# Computational notebook: a 72-residue minibinder against a four-helix bundle protein

The target is a four-helix bundle protein from Faecalibacterium, and the sequence used may be one domain of it. The binder is a three-helix minibinder. Structures and binding effects alike are computed estimates here, and only experiments could confirm them.

Target sequence: MREDKLAERSMEFAVQIIELTKTLRMRKEFIMANQIGRSGTSIGANIREAHYAQSRDDFVSKLEIALKEANETDYWLELLFRTGYLPDQQFRQLRAQCVELRVLLIASCRTAKQKPHS

Starting design: EEEFEDEEALEELIDGMEEAFSEAQDEIFGEPGYSSLQDIIEAVVRRLRRKRAEGNLSPSFERVLRFLERFV

In silico complex, binder last:
Amino acid sequence: MREDKLAERSMEFAVQIIELTKTLRMRKEFIMANQIGRSGTSIGANIREAHYAQSRDDFVSKLEIALKEANETDYWLELLFRTGYLPDQQFRQLRAQCVELRVLLIASCRTAKQKPHS
Amino acid sequence: EEEFEDEEALEELIDGMEEAFSEAQDEIFGEPGYSSLQDIIEAVVRRLRRKRAEGNLSPSFERVLRFLERFV
């Protein structure tokens, strides 16, 4: 079976997010841990759901959801950084991975929403 | 790995990627069933690599190809 690099990278990001939530909960930070845990793991989940789409509109819908989750995750990463819960190096690493997915999703959604126009 | 810091560079990458995807759109969306986003990336990479081999790869598309090759 052919390797799906995007699925692998989005899963690796989700794993790192889960590890981050474990440390946040140990520090009694539950609000942001709950939020980023949901949004950060949903990116890859929705990318995978797009694989099973039944129509172009369904495909676009799943990618738009993934993009929304990536945008939300970017916000929580910055908030965790600004509140001192996420050290600079870890923030830069996670944000770079999140932005990588976000850029891909933005371009994909813009293109997929372009219907033939005559 | 390079850190994301330049919003203008990022938007240029997004615009270039959208253009590259659009050129491949008939090939991508004309197939039976909808392929994964991974399949789309691979199709675009193949098209851009062909352009590079023909000497037809713009600086914008060079940046797009470099980015997308991370996923193949």
């Amino acid at each position: 079976m052919r390797e799906d690099k995007l699925a692998e990278r989005s899963m690796e990001f989700a794993v790192q997010i889960i590890e981050l939530t474990k440390t946040l909960r140990m520090r009694k930070e539950f609000i942001m841990a709950n939020q980023i845990g949901r949004s950060g793991t949903s990116i890859g989940a929705n990318i995978r759901e797009a694989h099973y789409a039944q129509s172009r509109d369904d495909f676009v819908s799943k990618l738009e959801i993934a993009l929304k989750e990536a945008n939300e995750t970017d916000y929580w990463l910055e908030l965790l950084f600004r509140t001192g819960y996420l050290p600079d190096q870890q923030f830069r690493q996670l944000r770079a991975q999140c932005v990588e997915l976000r850029v891909l999703l933005i371009a994909s959604c813009r293109t997929a929403k372009q219907k033939p126009h005559s | 790995e390079e850190e994301f810091e330049d919003e203008e560079a990022l938007e240029e990458l997004i615009d270039g990627m959208e253009e590259a995807f659009s050129e491949a759109q008939d090939e991508i969306f004309g197939e039976p069933g909808y392929s994964s986003l991974q399949d789309i990336i691979e199709a675009v990479v193949r098209r851009l690599r062909r352009k590079r081999a023909e000497g037809n790869l713009s600086p914008s598309f060079e940046r797009v190809l470099r980015f997308l090759e991370r996923f193949v």

In the starting model, binder helix 1 runs along the target helix that holds V99, V103, L104, A107 and R110. The binder's L10, L13, I14, M17 and F21 supply apolar side chains there, while D15 and E18 form salt bridges with the target's R110. Helix 2 covers the start of the target chain: L37 rests against L6 and L104, the side chain of Q38 hydrogen-bonds to the backbone of K5 and L6, and D39 and E42 pair with R2. From helix 3, F67 and F71 reach the target's E100, F71 also meets L6 and L104, and R70 forms a salt bridge with E100. The loop between helices 1 and 2, with Y34 and S36, sits near the target's H51 and S55.

Each variant below is built on the running best, which at the outset is this starting design.

## 1. Q25M, Y34G

The substitutions Q25M, in helix 1, and Y34G, in the loop after it, are together predicted to be neutral, and neither is carried forward. Q25 has only marginal contact with the target's R56, T111 and Q114, whereas M25 lies against F59, T111 and A112. Y34 rests on S55, and G34 gives that up. A plausible reading is that the apolar contact gained by methionine offsets what the loop loses, though the pair cannot be separated.

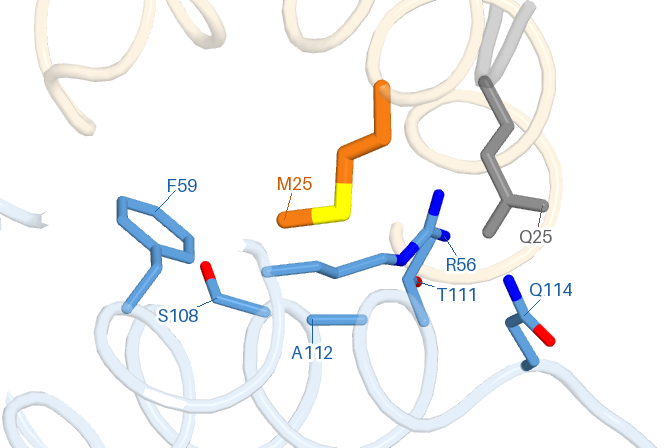
Close-up of Q25M, with the old side chain gray, the new one orange and target residues including F59, T111 and A112 blue. Only one of the repeated predictions is pictured each time, with dashes for its possible hydrogen bonds; the text counts only contacts that most of the models share.

## 2. Q25M, S35A

This variant pairs Q25M with S35A, in the same loop, and the modelled interface improves. Both substitutions are carried forward. M25 now lies against the target's S108, T111 and A112. S35 grazes F59, and A35 makes similarly light contact with A50, H51 and F59. Elsewhere the binder's D26 gains a salt bridge with R56, while S22 loses its hydrogen bond to Q114. The flexible, apolar methionine probably suits this surface better than glutamine, but the gain belongs to the pair as far as can be told.

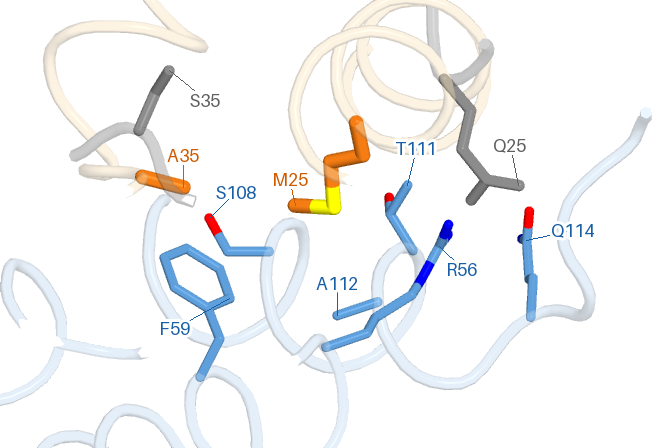
Close-up of Q25M and S35A, with target residues including F59, S108, T111 and A112.

## 3. F29Y, V72A

F29Y, near the end of helix 1, and V72A, at the C-terminus, are together predicted to be deleterious, so the running best stands. F29 sits against the target's S55, R56 and F59, and Y29 keeps only R56. V72 and A72 alike have slight contact with K5. Nearby, the binder's L37 also loses F59 and L63. The added hydroxyl may fit poorly beside apolar F59, which would make F29Y the likelier cause, but V72A is not tested apart from it.

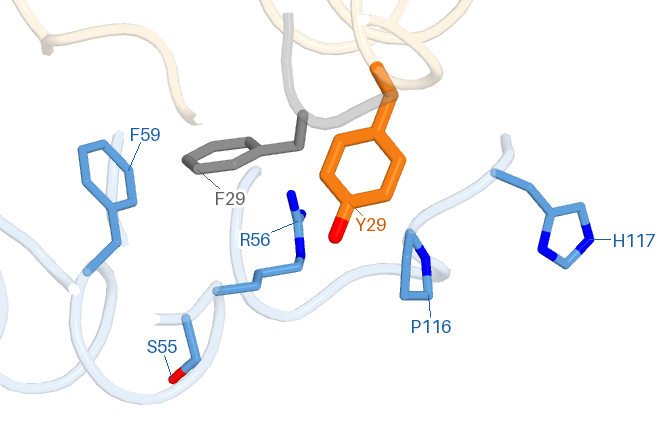
Close-up of F29Y, with target residues including S55, R56 and F59.

## 4. M17W, E18W, S22L

Three helix 1 substitutions, M17W, E18W and S22L, are together predicted to destabilize the complex strongly. None is kept. W17 still reaches the target's L104 and A107 and adds S108 and a hydrogen bond to T111. W18 keeps T111 but loses R110 and the hydrogen bonds its predecessor makes to T111 and Q114. L22 gains T111. Further along, the binder's F4 lets go of A96, V99 and E100. Side chains this large may push the helix out of its seat, which would explain how added local contact comes with a worse prediction.

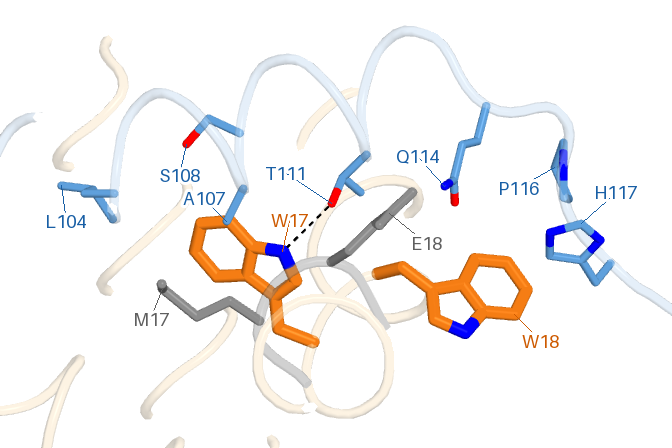
Close-up of M17W and E18W, with target residues including L104, A107, S108 and T111.

## 5. E18A, E19G, S22D

Helix 1 changes at three positions again, with E18A, E19G and S22D, and this variant is predicted to be beneficial. All three substitutions join the running best. A18 lies against the target's A107 and R110, giving up E18's contact with T111 and its hydrogen bonds to T111 and Q114. Residue 19 touches nothing on the target before or after. S22 is only lightly in contact, whereas D22 forms a salt bridge with R56, a backbone hydrogen bond to the same residue, and contact with A112. The opposite charge offered to R56 is the most visible gain, though the three substitutions are not separated.

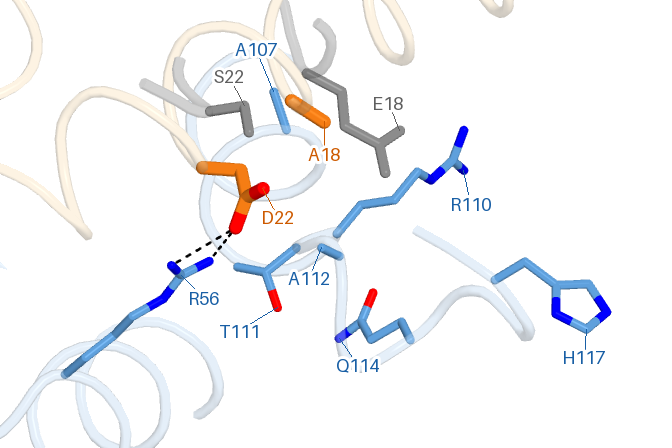
Close-up of E18A and S22D, with target residues including R56, A107, R110 and A112.

## 6. I14E, M17A

With I14E and M17A, both in helix 1, the modelled interface deteriorates badly, and the running best is unchanged. I14 nestles against the target's I106, A107 and R110. E14 finds a salt bridge with R102 and touches V103 and I106, but loses A107 and R110. M17 rests on A107, where A17 has only faint contact. The binder's E11 also loses its salt bridge with R110. A charged side chain probably sits poorly against this largely apolar patch, even with a new ionic partner.

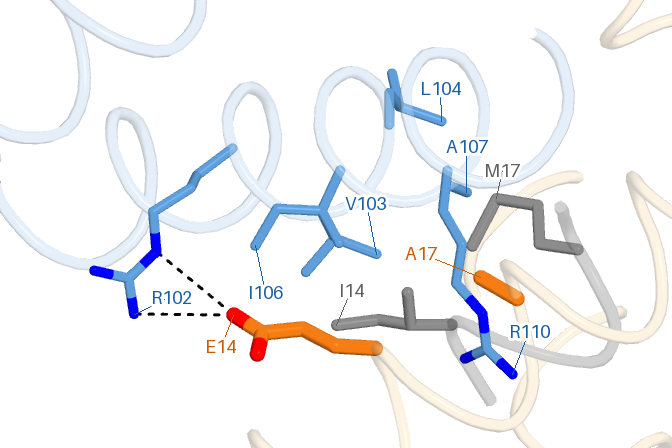
Close-up of I14E and M17A, with target residues including R102, I106, A107 and R110.

## 7. L13I, F21Y, F71Y

L13I and F21Y in helix 1, combined with F71Y in helix 3, are predicted to be strongly deleterious and are set aside. L13 has slight contact with the target's V103, and I13 has none. F21 sits against L104, A107 and S108, and Y21 loses L104. Y71 keeps L6 and L104, adds R9 and hydrogen-bonds to E100, so contacts at that position look no poorer. One possible reason is that the two hydroxyls add polarity to a mainly apolar seam, but the variant does not show which substitution matters most.

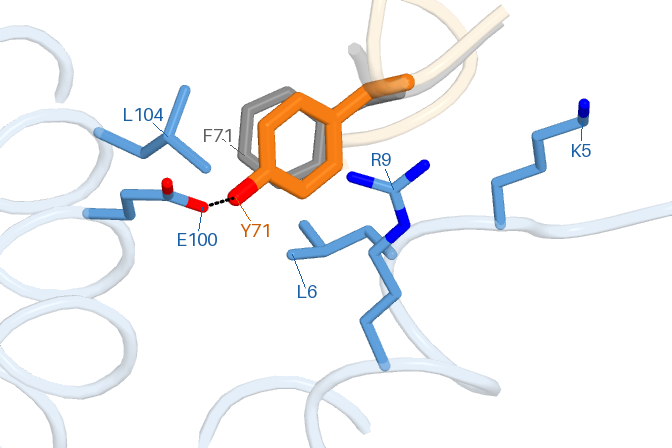
Close-up of F71Y, with target residues including L6, R9, E100 and L104.

## 8. E7P, I28L

E7P, early in helix 1, and I28L, near its end, leave the prediction essentially unchanged, and the running best stays as it is. Neither position meets the target before or after substitution. The one difference at the interface is that the binder's Y34 gains contact with H51. Neutrality fits positions that face away from the target.

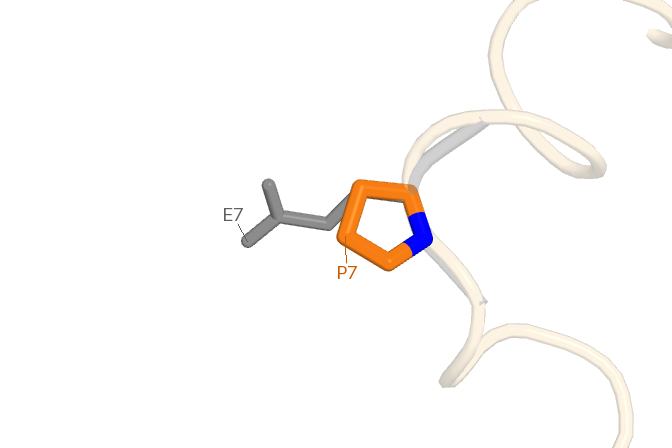
Close-up of E7P, where no target residue is close enough to be drawn.

## 9. Y34L, Q38E, L68D

Y34L in the loop, Q38E in helix 2 and L68D in helix 3 are together predicted to be strongly deleterious, and all three are dropped. In the running best, Y34 touches the target's Y52 and Q54 and hydrogen-bonds to Q54. Q38 lies against D4 and K5, its side chain bonded to the backbone of K5 and L6, and L68 lightly meets L104. The variant cannot be placed reliably on the target, so its own contacts are unreadable. Q38E does bring a negative charge beside D4, which may contribute.

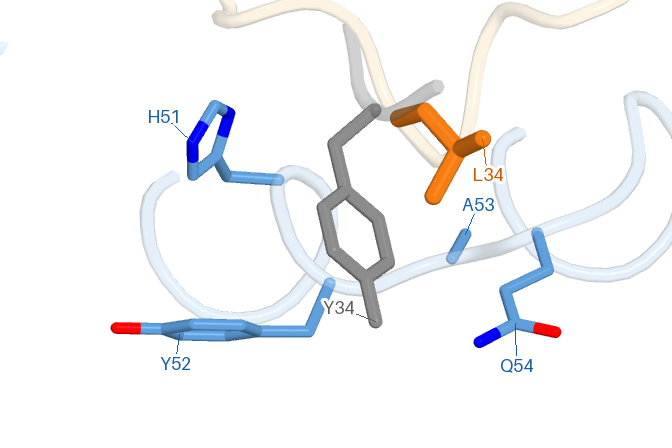
Close-up of Y34L, the variant laid onto the earlier design's pose, with target residues H51, Y52, A53 and Q54.

## 10. E7P, Y34G

E7P returns, now with Y34G, and the pair is predicted to be neutral. The running best keeps E7 and Y34. Residue 7 remains clear of the target. Y34's contacts with the target's Y52 and Q54, including the hydrogen bond, give way to a light brush of G34 against H51 and A53. The loop contact made by tyrosine therefore seems dispensable in the model, unless E7P hides a small cost.

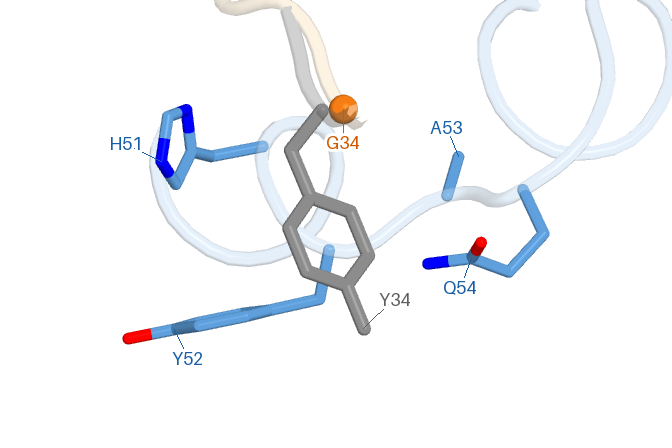
Close-up of Y34G, with target residues H51, Y52, A53 and Q54.

## 11. D22M, L68I, F71E

D22M in helix 1, with L68I and F71E in helix 3, is predicted to destabilize the complex strongly. The running best is retained. D22 holds the target's R56 through a salt bridge and a backbone hydrogen bond, and F71 rests against L6, E100 and L104. L68 contributes only a light contact with L104. No dependable placement of the variant emerges, so new contacts cannot be described. F71E would set a negative charge near E100, a likely source of repulsion, but its share of the loss is unknown.

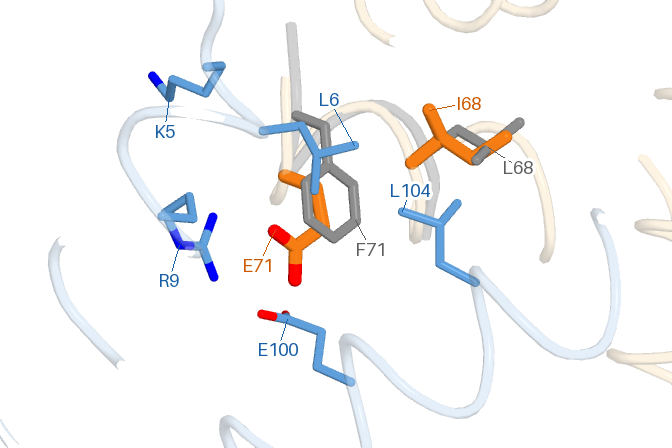
Close-up of F71E and L68I, the variant laid onto the earlier design's pose, with target residues including L6, R9, E100 and L104.

## 12. E11K, I14Y, F29V

The helix 1 substitutions E11K, I14Y and F29V come together, and the modelled interface is far worse. Nothing is carried forward. E11 forms a salt bridge with the target's R110, while K11 makes no lasting contact. Y14 keeps I106 and A107 but not R110, and V29 keeps R56 and F59 but not S55. A18 also loses R110. Replacing E11 with lysine puts a positive charge near the positive R110, which plausibly weakens this end, alongside the other two changes.

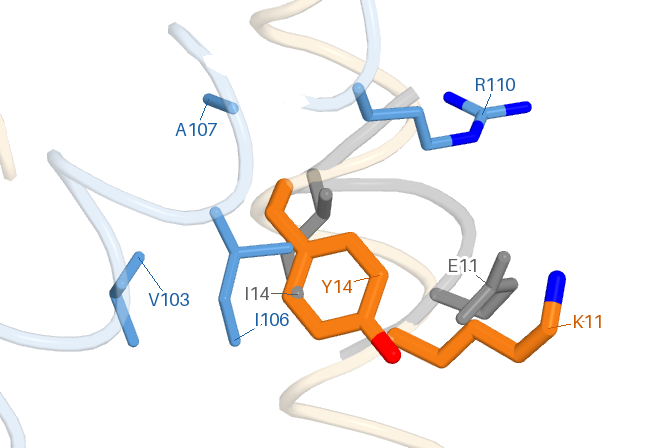
Close-up of I14Y and E11K, with target residues V103, I106, A107 and R110.

## 13. I14Y, D22S, M25Q

I14Y is tried again, now with D22S and M25Q, and the variant is predicted to be strongly deleterious. The running best holds. Y14 meets the target's V103, I106 and R110 but misses A107. S22 loses both bonds to R56 and lightly touches T111, and Q25 merely grazes R56 where M25 covers R56, F59 and S108. D26 loses its salt bridge with R56 as well. The loss of negative charge at position 22 is a reasonable part of the explanation, but the three substitutions remain entangled.

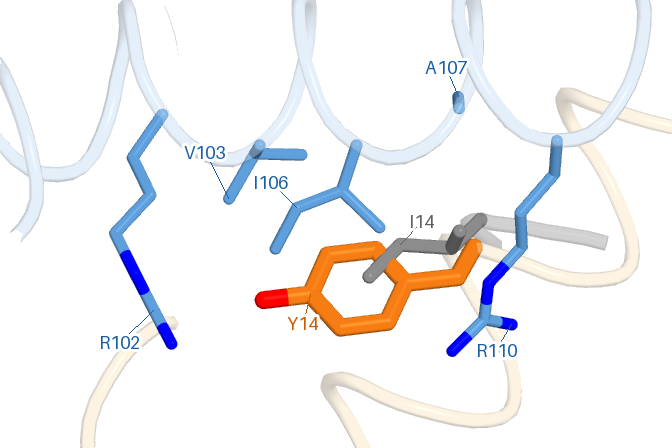
Close-up of I14Y, with target residues including V103, I106, A107 and R110.

## 14. I14T, I41T

Two isoleucines become threonine, I14T in helix 1 and I41T in helix 2, and this is predicted to be strongly deleterious. Both isoleucines stay in the running best. T14 touches the target's V103 and I106 and hydrogen-bonds to R110, but loses A107. I41 rests against L104, which T41 scarcely reaches. Threonine is more polar than isoleucine, so it probably suits these apolar neighbors less well, and one new hydrogen bond does not make up for it.

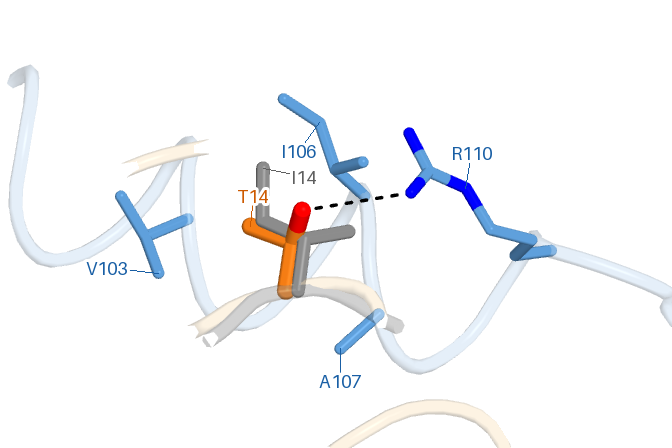
Close-up of I14T, with target residues V103, I106, A107 and R110.

## 15. D22E, Y34F, L68M

D22E, Y34F and L68M, spread over helix 1, the loop and helix 3, are together predicted to be deleterious, and the running best is kept. E22 retains the salt bridge with the target's R56 but loses the backbone hydrogen bond and the contact with A112. F34 touches A53 and Q54, without Y34's hydrogen bond to Q54. M68 loses a faint contact with L104. Glutamate's extra length may explain the poorer fit at position 22, though the other changes could also weigh in.

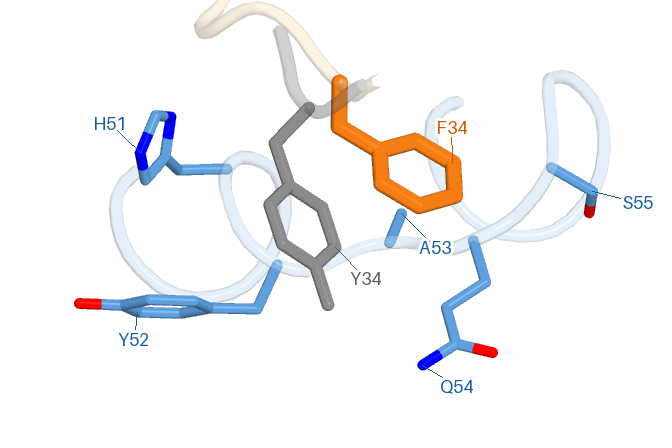
Close-up of Y34F, with target residues including Y52, A53, Q54 and S55.

## 16. E1D, A18I, D22A

E1D at the N-terminus joins A18I and D22A in helix 1, and the modelled interface deteriorates. All three revert. E1's slight contact with the target's R92 and A96 disappears in D1. I18 lies against the same A107 and R110 as A18 does. A22 loses every bond to R56 and has just a light touch on T111. D15 also gives up its salt bridge with R110. Losing the negative charge that faces R56 is the clearest deficit, although A18I may add to it.

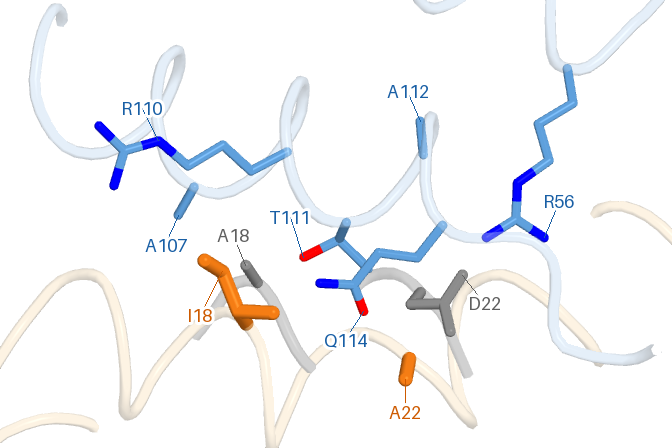
Close-up of A18I and D22A, with target residues including R56, A107, R110 and A112.

## 17. F29R, A35L, R70K

F29R in helix 1, A35L in the loop and R70K in helix 3 are together predicted to be strongly deleterious, so none is adopted. F29 sits against the target's S55, R56 and F59, and R29 settles on none of them. L35 has the same light contacts as A35, and K70 preserves both the salt bridge with E100 and the backbone hydrogen bond to R9. D22 loses its salt bridge and hydrogen bond with R56. An arginine at position 29 probably repels the like-charged R56.

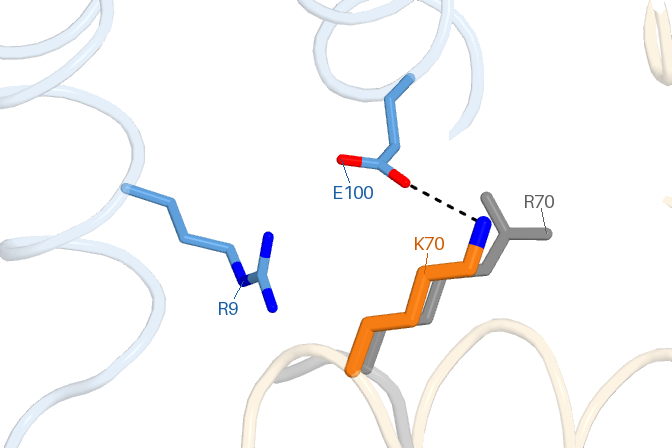
Close-up of R70K, with target residues R9 and E100.

## 18. L13P, L37M, I41D

L13P in helix 1 comes with L37M and I41D in helix 2, and the combination is predicted to destabilize the complex strongly. The running best remains. L37 covers the target's L6, F59, L63 and L104, I41 rests on L104, and L13 barely meets V103. The variant has no trustworthy placement, so the replacements cannot be compared contact by contact. Proline inside a helix commonly disrupts it, which may matter here, but I41D also puts a charge where L104 has an apolar neighbor.

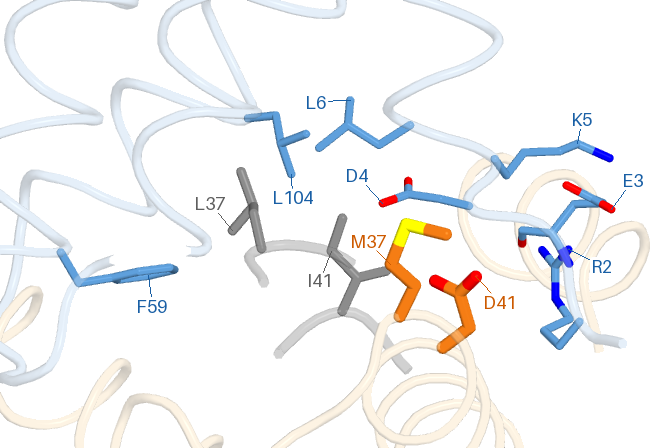
Close-up of L37M and I41D, the variant laid onto the earlier design's pose, with target residues including D4, L6, F59 and L104.

## 19. L13T, F21Y, F29W

L13T, F21Y and F29W, all in helix 1, are predicted to be strongly deleterious as a set and are not carried forward. T13 loses the faint contact with the target's V103. Y21 gains T111 but loses L104, as it does when paired with L13I and F71Y. W29 retains S55, R56 and F59, so its contacts offer no explanation. The tyrosine hydroxyl may again be unwelcome near L104, but that is only a partial account of so large a loss.

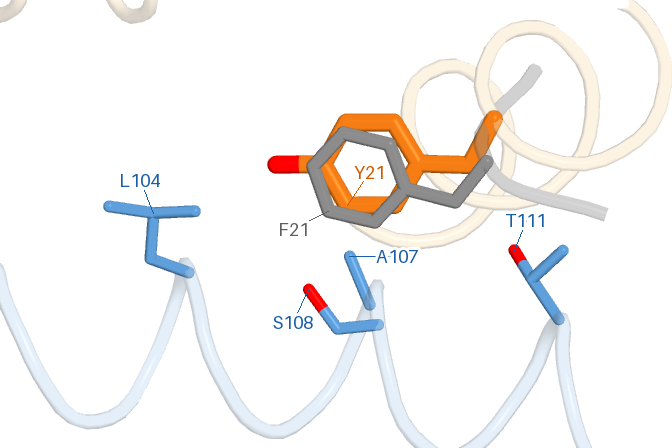
Close-up of F21Y, with target residues L104, A107, S108 and T111.

## The overall best

The best design is the variant that adds E18A, E19G and S22D to Q25M and S35A. Its predicted binding is plainly better than that of the starting design, and its modelled placement is confident.

Final design: EEEFEDEEALEELIDGMAGAFDEAMDEIFGEPGYASLQDIIEAVVRRLRRKRAEGNLSPSFERVLRFLERFV

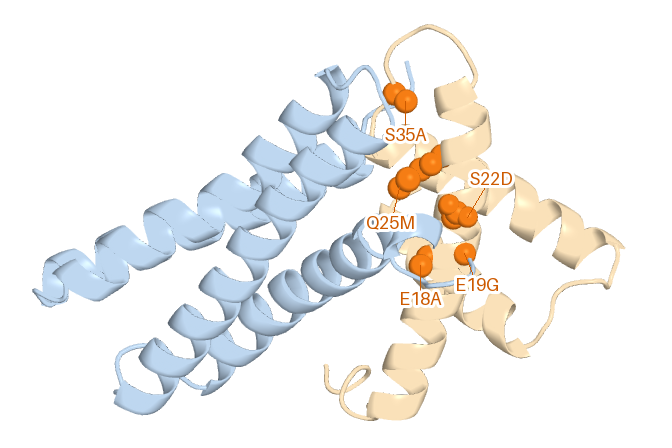
The whole final complex, with the target pale blue, the binder pale orange and the side chains that differ from the start shown as orange spheres.

## What this target wants from a binder

The predictions favor an apolar seam along the target's V99, V103, L104, I106 and A107. The binder's I14, M17 and F21 fill much of it from helix 1, L37 and I41 from helix 2, and F67 and F71 from helix 3. Glutamate, tyrosine and threonine at position 14 all appear in strongly deleterious variants, as does tyrosine at position 21 both times. Always bundled with other changes, these results support keeping I14 and F21 without proving either indispensable. L13 deserves similar caution: isoleucine, proline and threonine there all accompany large losses, which its slight contact does not explain.

Around that seam, charge matters. The target's R56 favors a negative partner, and aspartate at position 22 serves best among the residues modelled. Methionine, serine, glutamate and alanine there all come with worse predictions, again in mixed company. E11 and D15 face R110, and R70 faces E100, so reversing those charges is a risk to avoid. R70K preserves its contacts within a failing combination, so lysine there remains unresolved.

Size matters too. Position 18 favors small alanine, since the variants with tryptophan or isoleucine fare worse. Position 25 favors methionine, present in both improvements, over glutamine. Position 29 favors phenylalanine against R56 and F59: tyrosine, valine, arginine and tryptophan all coincide with losses, though tryptophan's contacts do not show why.

Some places are more forgiving. Y34G is neutral in both pairings and E7P in both of its own, so the predictions favor spending design effort on the seam and its charged rim before the loop's tyrosine or the outward-facing start of helix 1.